# Fitting a minibinder to a patch of grease and charge

A protein surface that mixes greasy side chains with charged ones poses two problems at once. A binder has to fit the nonpolar parts closely enough to displace water, while leaving each nearby charge either solvated or paired. One such site, with methionines, a proline and other nonpolar residues amid acidic and basic groups, lies on 2-amino-4-hydroxy-6-hydroxymethyldihydropteridine pyrophosphokinase, a folate biosynthesis enzyme, here from Gammaproteobacteria.

Target sequence: MPEAFIGLGSNLCGESEGVYKDPKMQIQQAIKKIGGHSKINILAVSSLYQTGAIGPGDQPDYVNAAVKIETSLGAQGLLEALQLIENQQGRIRVERWGARTLDLDILVYDQLIENTQHLTLPHPRAHERAFVLAPLMDLKPDLVIPDHGKVIDLLANCSMQGIVRLNN

Starting design, an 81-residue helical minibinder: MEEEFEKVAELFKNEKKEKKGVNLLIKLLEKYAKNEETALESLRIAQKVGERIKNEKLYAKLLTDAVFFYAEYKEKRKQQQ

Predicted complex (target, then binder):
């Protein structure tokens, strides 16, 4: 059964069923929805990581995480399942800035290399993003991102300024 | 330095002592990551001895902390330049 690593990110608060949800709650709810899919089993969940606002004080903190899954879905089917969850969970029509309540990305799907119009595997920029690599460390430090190398080596070369690992 | 890590890594032969071994290695990493001559090498040695850890969560914890100590060293060195 294929194994995949899914990246999760949120920097905008949202409302679901009349309840306010901050970025951490958005990510936790997304993980629950991913694990609720009949063809997806969650194998491991990373810590949450908060990226502090570097610019003006109005920019909300990003929260990032990753999950390791096993799935009977092909890579395209997995992408479509994740897109449905993004659409269900996000506040789609925010009035101003930051219309991004939830981003879900396939970071690595087995060791598949795919370059189609709709799907690029591995994720084209995961290997250079500390906020992606740090949660992947929690799941598998020796994970190889195809064409780029091991997560631990990639992260060792990144700046980690402003990244805080959240307990729980 | 490597001899100290290897001595602690002997604890990994007993699965019930893996958490103790990881905690001791983390203290060694904190010590050696503060020094230019040993910071990167301590990360690489932790990778080497960490491969003996059978508990995947403890393995990930050791290496994640090792990388964070190394990153903290790099940030402090930039401030001195």
């Amino acid at each position: 059964m294929p194994e995949a690593f899914i990246g999760l990110g949120s920097n905008l608060c949202g409302e679901s069923e009349g309840v306010y949800k901050d970025p951490k709650m958005q990510i936790q709810q997304a993980i629950k929805k991913i694990g609720g899919h009949s063809k997806i089993n969650i194998l491991a969940v990373s810590s949450l990581y908060q990226t502090g606002a570097i610019g003006p004080g109005d920019q909300p903190d990003y929260v990032n995480a990753a999950v390791k899954i096993e799935t009977s879905l092909g890579a395209q089917g997995l992408l479509e399942a994740l897109q449905l969850i993004e659409n269900q969970q996000g506040r789609i029509r925010v009035e101003r800035w930051g219309a991004r309540t939830l981003d879900l990305d396939i970071l690595v799907y087995d060791q598949l290399i795919e370059n189609t119009q709709h799907l690029t595997l591995p994720h084209p920029r995961a290997h250079e993003r500390a906020f992606v690599l740090a949660p992947l460390m929690d799941l598998k430090p020796d994970l190889v991102i195809p064409d780029h190398g091991k997560v631990i080596d990639l992260l060792a070369n990144c700046s980690m300024q402003g990244i805080v690992r959240l307990n729980n | 330095m490597e001899e100290e890590f290897e001595k602690v890594a002997e604890l990994f032969k007993n699965e019930k002592k893996e958490k103790k071994g990881v905690n001791l290695l983390i203290k060694l990493l904190e010590k050696y990551a503060k020094n230019e001559e040993t910071a990167l090498e301590s990360l690489r040695i932790a990778q080497k001895v960490g491969e003996r850890i059978k508990n995947e969560k403890l393995y990930a914890k050791l290496l994640t902390d090792a990388v964070f100590f190394y990153a903290e060293y790099k940030e402090k060195r930039k401030q001195q330049q």

The binder initially met the target with its third and fourth helices. Its Leu63, Thr64, Val67, Phe68 and Ala71 covered a surface including the target's Met137, Pro141, Ile152 and Met160. Binder Arg44 and Asp65 formed salt bridges with target Asp153 and Arg165, respectively.

A script chose edits to the binder, building each mutant from the best design so far. All structures and binding outcomes here were computed, and none was measured.

## 1. E41R+Q47E+Y59A

The mutant E41R+Q47E+Y59A scored below the starting design and was dropped. On helix 3, position 41 had no stable target contact with either side chain, while Glu47 kept glutamine's packing against target Ile152 and added a salt bridge to Lys150. On helix 4, Ala59 lost the tyrosine's contact with target Pro141. Binder Lys61 also came close to the similarly charged target Arg165. Lost packing and repulsion may have outweighed the new bridge.

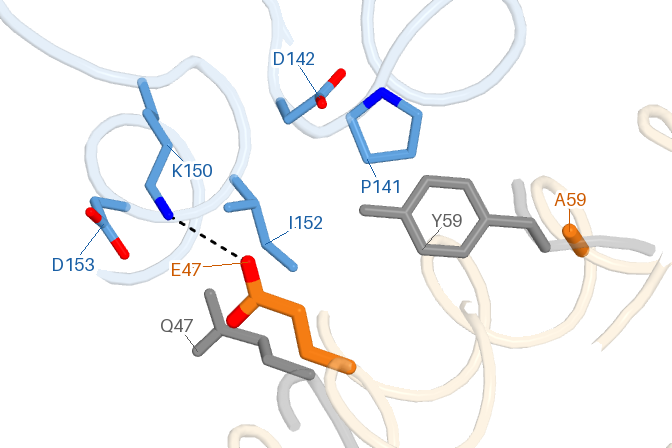
Q47E and Y59A, with old side chains in gray, new ones in orange, and target Pro141, Asp142, Lys150, Ile152 and Asp153 in blue. These views use one predicted model apiece and draw its polar contacts as dashes; the text counts only contacts that most of the models share.

## 2. L25G

L25G was predicted to boost binding and was carried forward. Position 25 lay in the binder's second helix, where neither leucine nor glycine made lasting contact with the target. The contacts did not explain the gain.

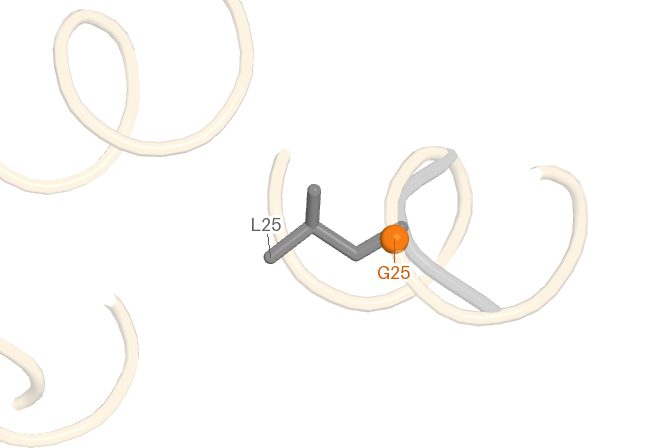
L25G, with no target residue near enough to draw.

## 3. Y59W

With Y59W, the binder scored far below the best design so far. Its Tyr59 had rested against target Pro141 and Asp142, but the mutant could not be placed reliably on the target. Tryptophan is also aromatic, so its greater bulk or different shape may have been the problem.

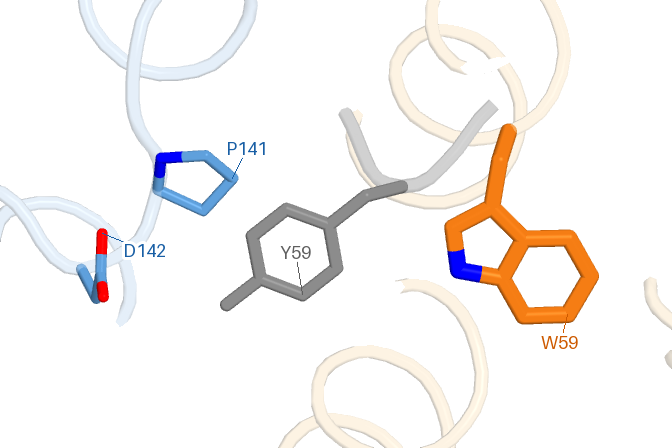
Y59W beside target Pro141 and Asp142.

## 4. L29A+Q47E+K74R

L29A+Q47E+K74R scored above the best design so far, and all three edits were kept. Position 29, in helix 2, stayed out of steady contact with the target. Binder Glu47 again paired with target Lys150 and lay against Ile152, although it also sat near the negative Asp153.

On helix 4, Arg74 preserved lysine's hydrogen bonds to the target backbone at Ala156 and Cys158 and added packing against Asn157. Either new interaction could have helped, but no edit was tested alone.

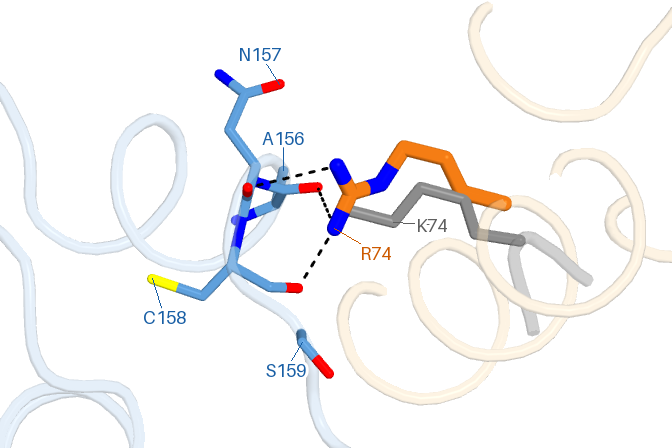
K74R beside target Ala156, Asn157, Cys158 and Ser159.

## 5. E47M+F68N+R74I

E47M+F68N+R74I was predicted to diminish binding sharply and was discarded. No dependable complex emerged, leaving only the old contacts as clues. Binder Phe68 had nestled against target Tyr49, Ala134 and Met160, largely nonpolar surroundings that would probably suit asparagine poorly. The other edits removed the charge paired with target Lys150 and the side chain that donated hydrogen bonds to the target backbone.

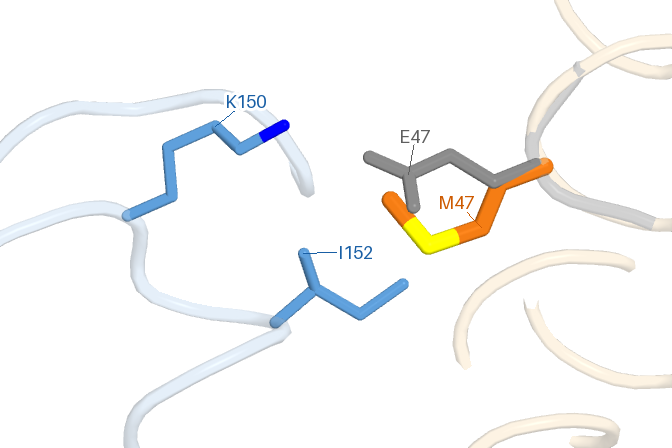
E47M near target Lys150 and Ile152, with the mutant overlaid on the earlier design's pose.

## 6. Y59W

Y59W, tried again on the updated binder, scored far below the best design so far. Binder Tyr59 had been touching target Pro141, and tryptophan once more left the binding arrangement uncertain. The same result in two backgrounds strengthened the case for tyrosine.

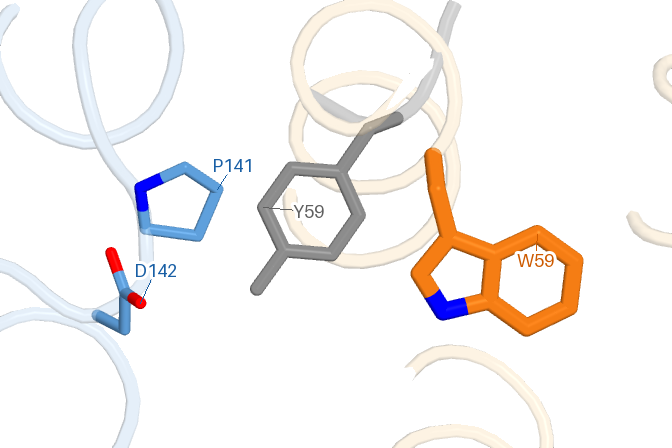
Y59W near target Pro141 and Asp142, superimposed on the earlier design's pose.

## 7. D65H+F68D+Y70F

A large loss of predicted binding followed D65H+F68D+Y70F, so none of these helix 4 edits was kept. The mutant had no convincing position on the target. It gave up the acid paired with target Arg165 and removed the hydroxyl from the ring beside target Ala156. It also swapped binder Phe68 for a charged residue, which would probably be costly to bury.

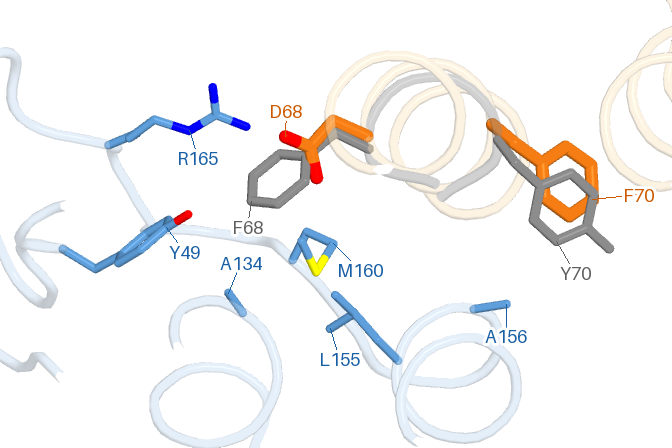
F68D and Y70F laid onto the earlier design's pose, near target Tyr49, Ala134, Ala156 and Met160.

## 8. Y59M+T64L+A71V

Y59M+T64L+A71V scored far below the best design so far. Binder Met59 did not maintain tyrosine's contact with target Pro141. Leu64 still touched target Met137 but, lacking threonine's hydroxyl, lost the hydrogen bond to Asp138. Val71 kept alanine's contact with target Met160 and also reached Ala156.

Elsewhere, binder Val67 lost contact with target Met137, as did binder Phe68 with target Tyr49. The added bulk at positions 64 and 71 may have changed how helix 4 sat.

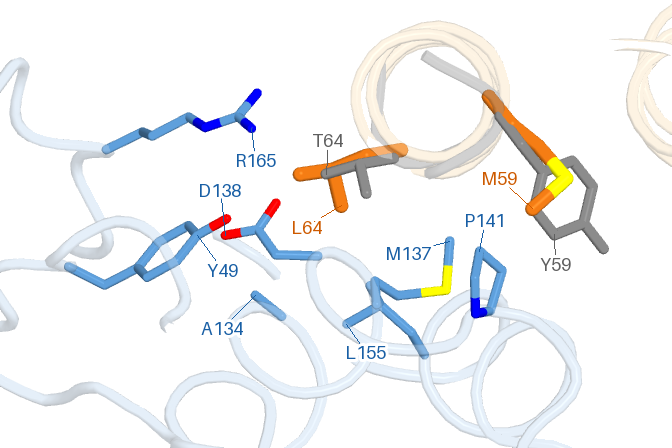
T64L and Y59M with target residues including Met137, Asp138 and Pro141.

## 9. A60L+D65I+E75H

Together, A60L+D65I+E75H were predicted to diminish binding greatly, and the mutant was set aside. Binder Ala60 had fitted against target Asp138 and Pro141, where leucine may have lacked room. Binder Asp65 had paired with target Arg165, and binder Glu75 had hydrogen-bonded to target Ser159. With no trustworthy model of the new complex, the cause remained open.

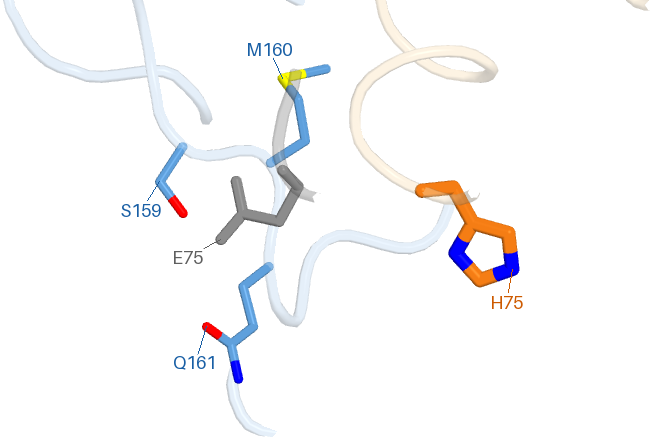
E75H near target Ser159, Met160 and Gln161, overlaid on the earlier design's pose.

## 10. F68R

On its own, F68R scored far below the best design so far. The binder's phenyl ring had lain against target Tyr49, Ala134 and Met160, and with arginine no clear binding mode remained. Both side chains are large, so size was evidently not enough. A flexible, charged group was probably a poor substitute for a nonpolar ring.

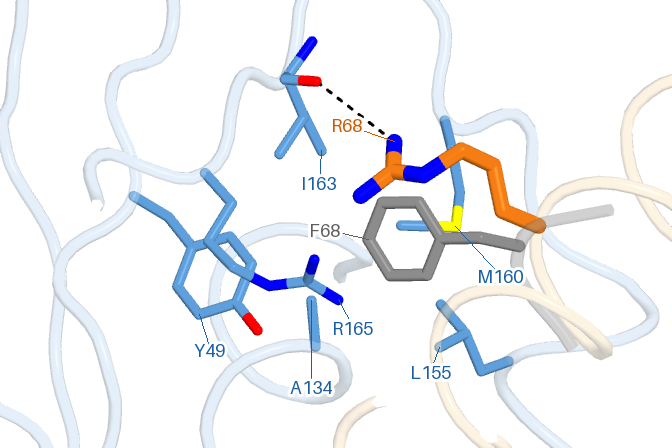
F68R among target Tyr49, Ala134, Leu155, Met160, Ile163 and Arg165.

## 11. Y59L+D65S+R74P

Predicted binding diminished steeply with Y59L+D65S+R74P, which was rejected. The edits removed the ring on target Pro141, the charge facing Arg165 and the hydrogen bond donor to the backbone of Ala156 and Cys158. Proline could also have distorted helix 4. The mutant's placement was too uncertain to show any replacement contacts.

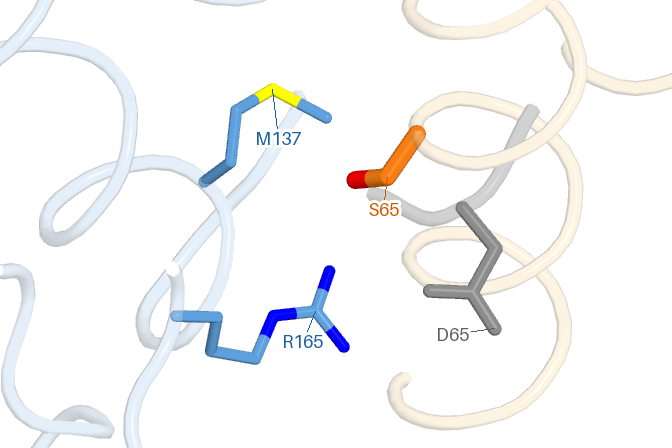
D65S near target Met137 and Arg165, superimposed on the earlier design's pose.

## 12. F68L+Y70F+R74A

The combination F68L+Y70F+R74A scored far below the best design so far and gave no reliable complex. Leucine kept binder position 68 nonpolar, but may not have filled the ring's space by target Tyr49 and Met160. However, the binder also lost Tyr70's hydroxyl and Arg74's hydrogen bonds, so leucine could not be singled out.

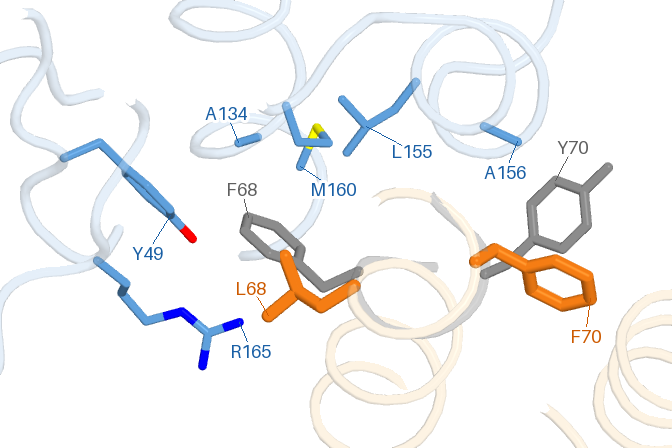
F68L and Y70F overlaid on the earlier design's pose, near target Tyr49, Ala134, Ala156 and Met160.

## 13. T64D+F68M+E75Y

T64D+F68M+E75Y was predicted to diminish binding severely and went no further. Binder Thr64 had touched target Met137 and hydrogen-bonded to Asp138, which an aspartate might instead repel. The binder's Phe68 ring and the glutamate bonded to target Ser159 were gone too, and the docking geometry was left unresolved.

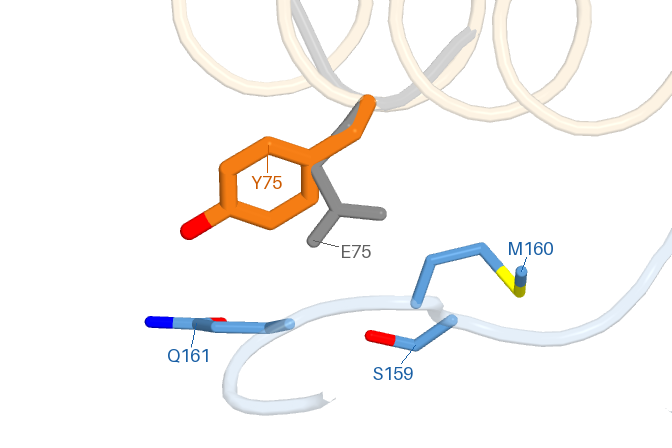
E75Y near target Ser159, Met160 and Gln161, laid onto the earlier design's pose.

## 14. E75P

The single edit E75P scored far below the best design so far, with no well-defined placement on the target. Proline could not reproduce glutamate's hydrogen bond to target Ser159. It also lacks the backbone NH that helps hold a helix together, so damage to helix 4 was another plausible cause.

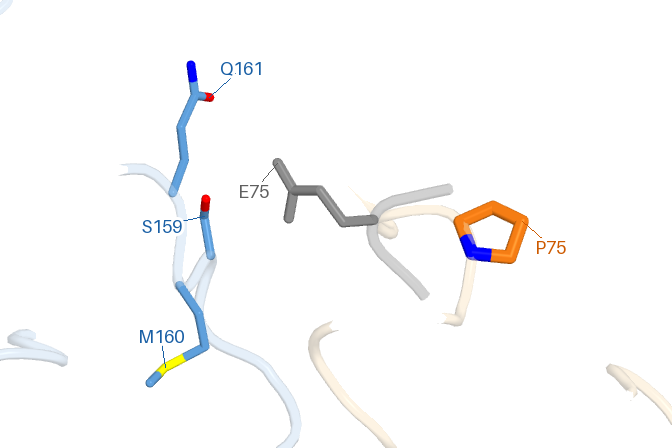
E75P beside target Ser159, Met160 and Gln161.

## 15. E72M

E72M was predicted to boost binding and was retained. On helix 4, Glu72 had made no persistent target contact, whereas Met72 settled against target Met160, already touched by binder Phe68 and Ala71. The flexible, nonpolar side chain probably extended that greasy patch without sacrificing a contact of its own.

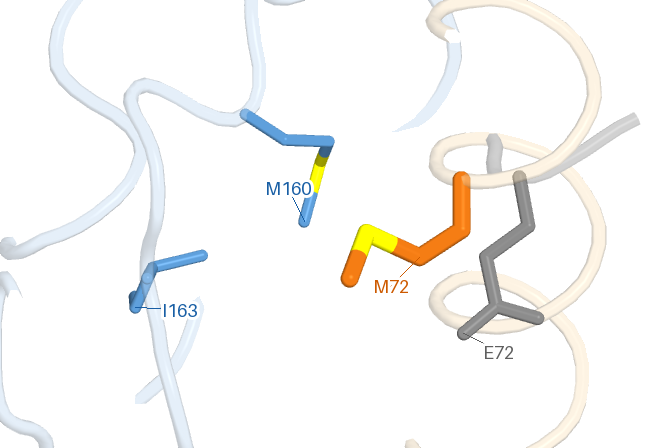
E72M beside target Met160 and Ile163.

## The resulting design

The best design overall carried L25G+L29A+Q47E+E72M+K74R. It scored far above the start, and its interface was predicted with confidence.

Final sequence: MEEEFEKVAELFKNEKKEKKGVNLGIKLAEKYAKNEETALESLRIAEKVGERIKNEKLYAKLLTDAVFFYAMYREKRKQQQ

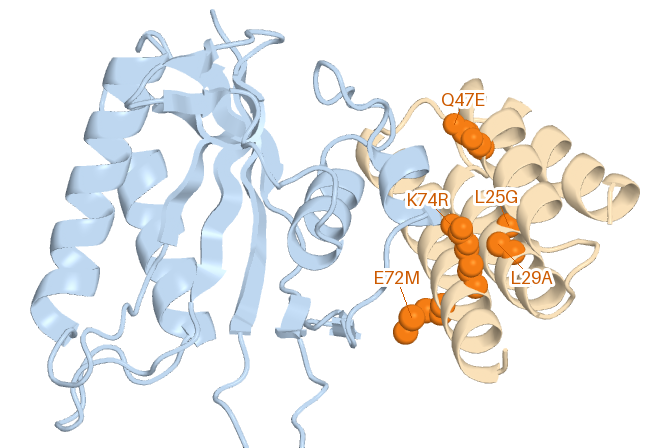
The final complex, with the target in pale blue, the binder in pale orange and side chains changed from the start as orange spheres.

## What this target wants from a binder

The predictions favored a closely fitting, largely nonpolar face on helix 4. Single edits supported tyrosine at 59 against target Pro141, phenylalanine at 68 against target Tyr49, Ala134, Met160 and Ile163, and methionine at 72 against target Met160. The binder's small Ala60 and Ala71, aliphatic Leu63 and Val67, and aromatic Tyr70 completed that face, though none was tested individually.

Around it, the favored design matched polar partners, a pattern supported mainly by modelled contacts and combined edits. Binder Arg44, Glu47 and Asp65 met target Asp153, Lys150 and Arg165, respectively. Binder Thr64 hydrogen-bonded to target Asp138 and the Met137 backbone. In the final model, the hydrogen bonds from binder Arg74 and Glu75 had shifted to target Asn157 and the Met160 backbone.

The predictions argued directly against tryptophan at 59, arginine at 68 and proline at 75. They also disfavored every mutant that replaced several of helix 4's contacting residues at once.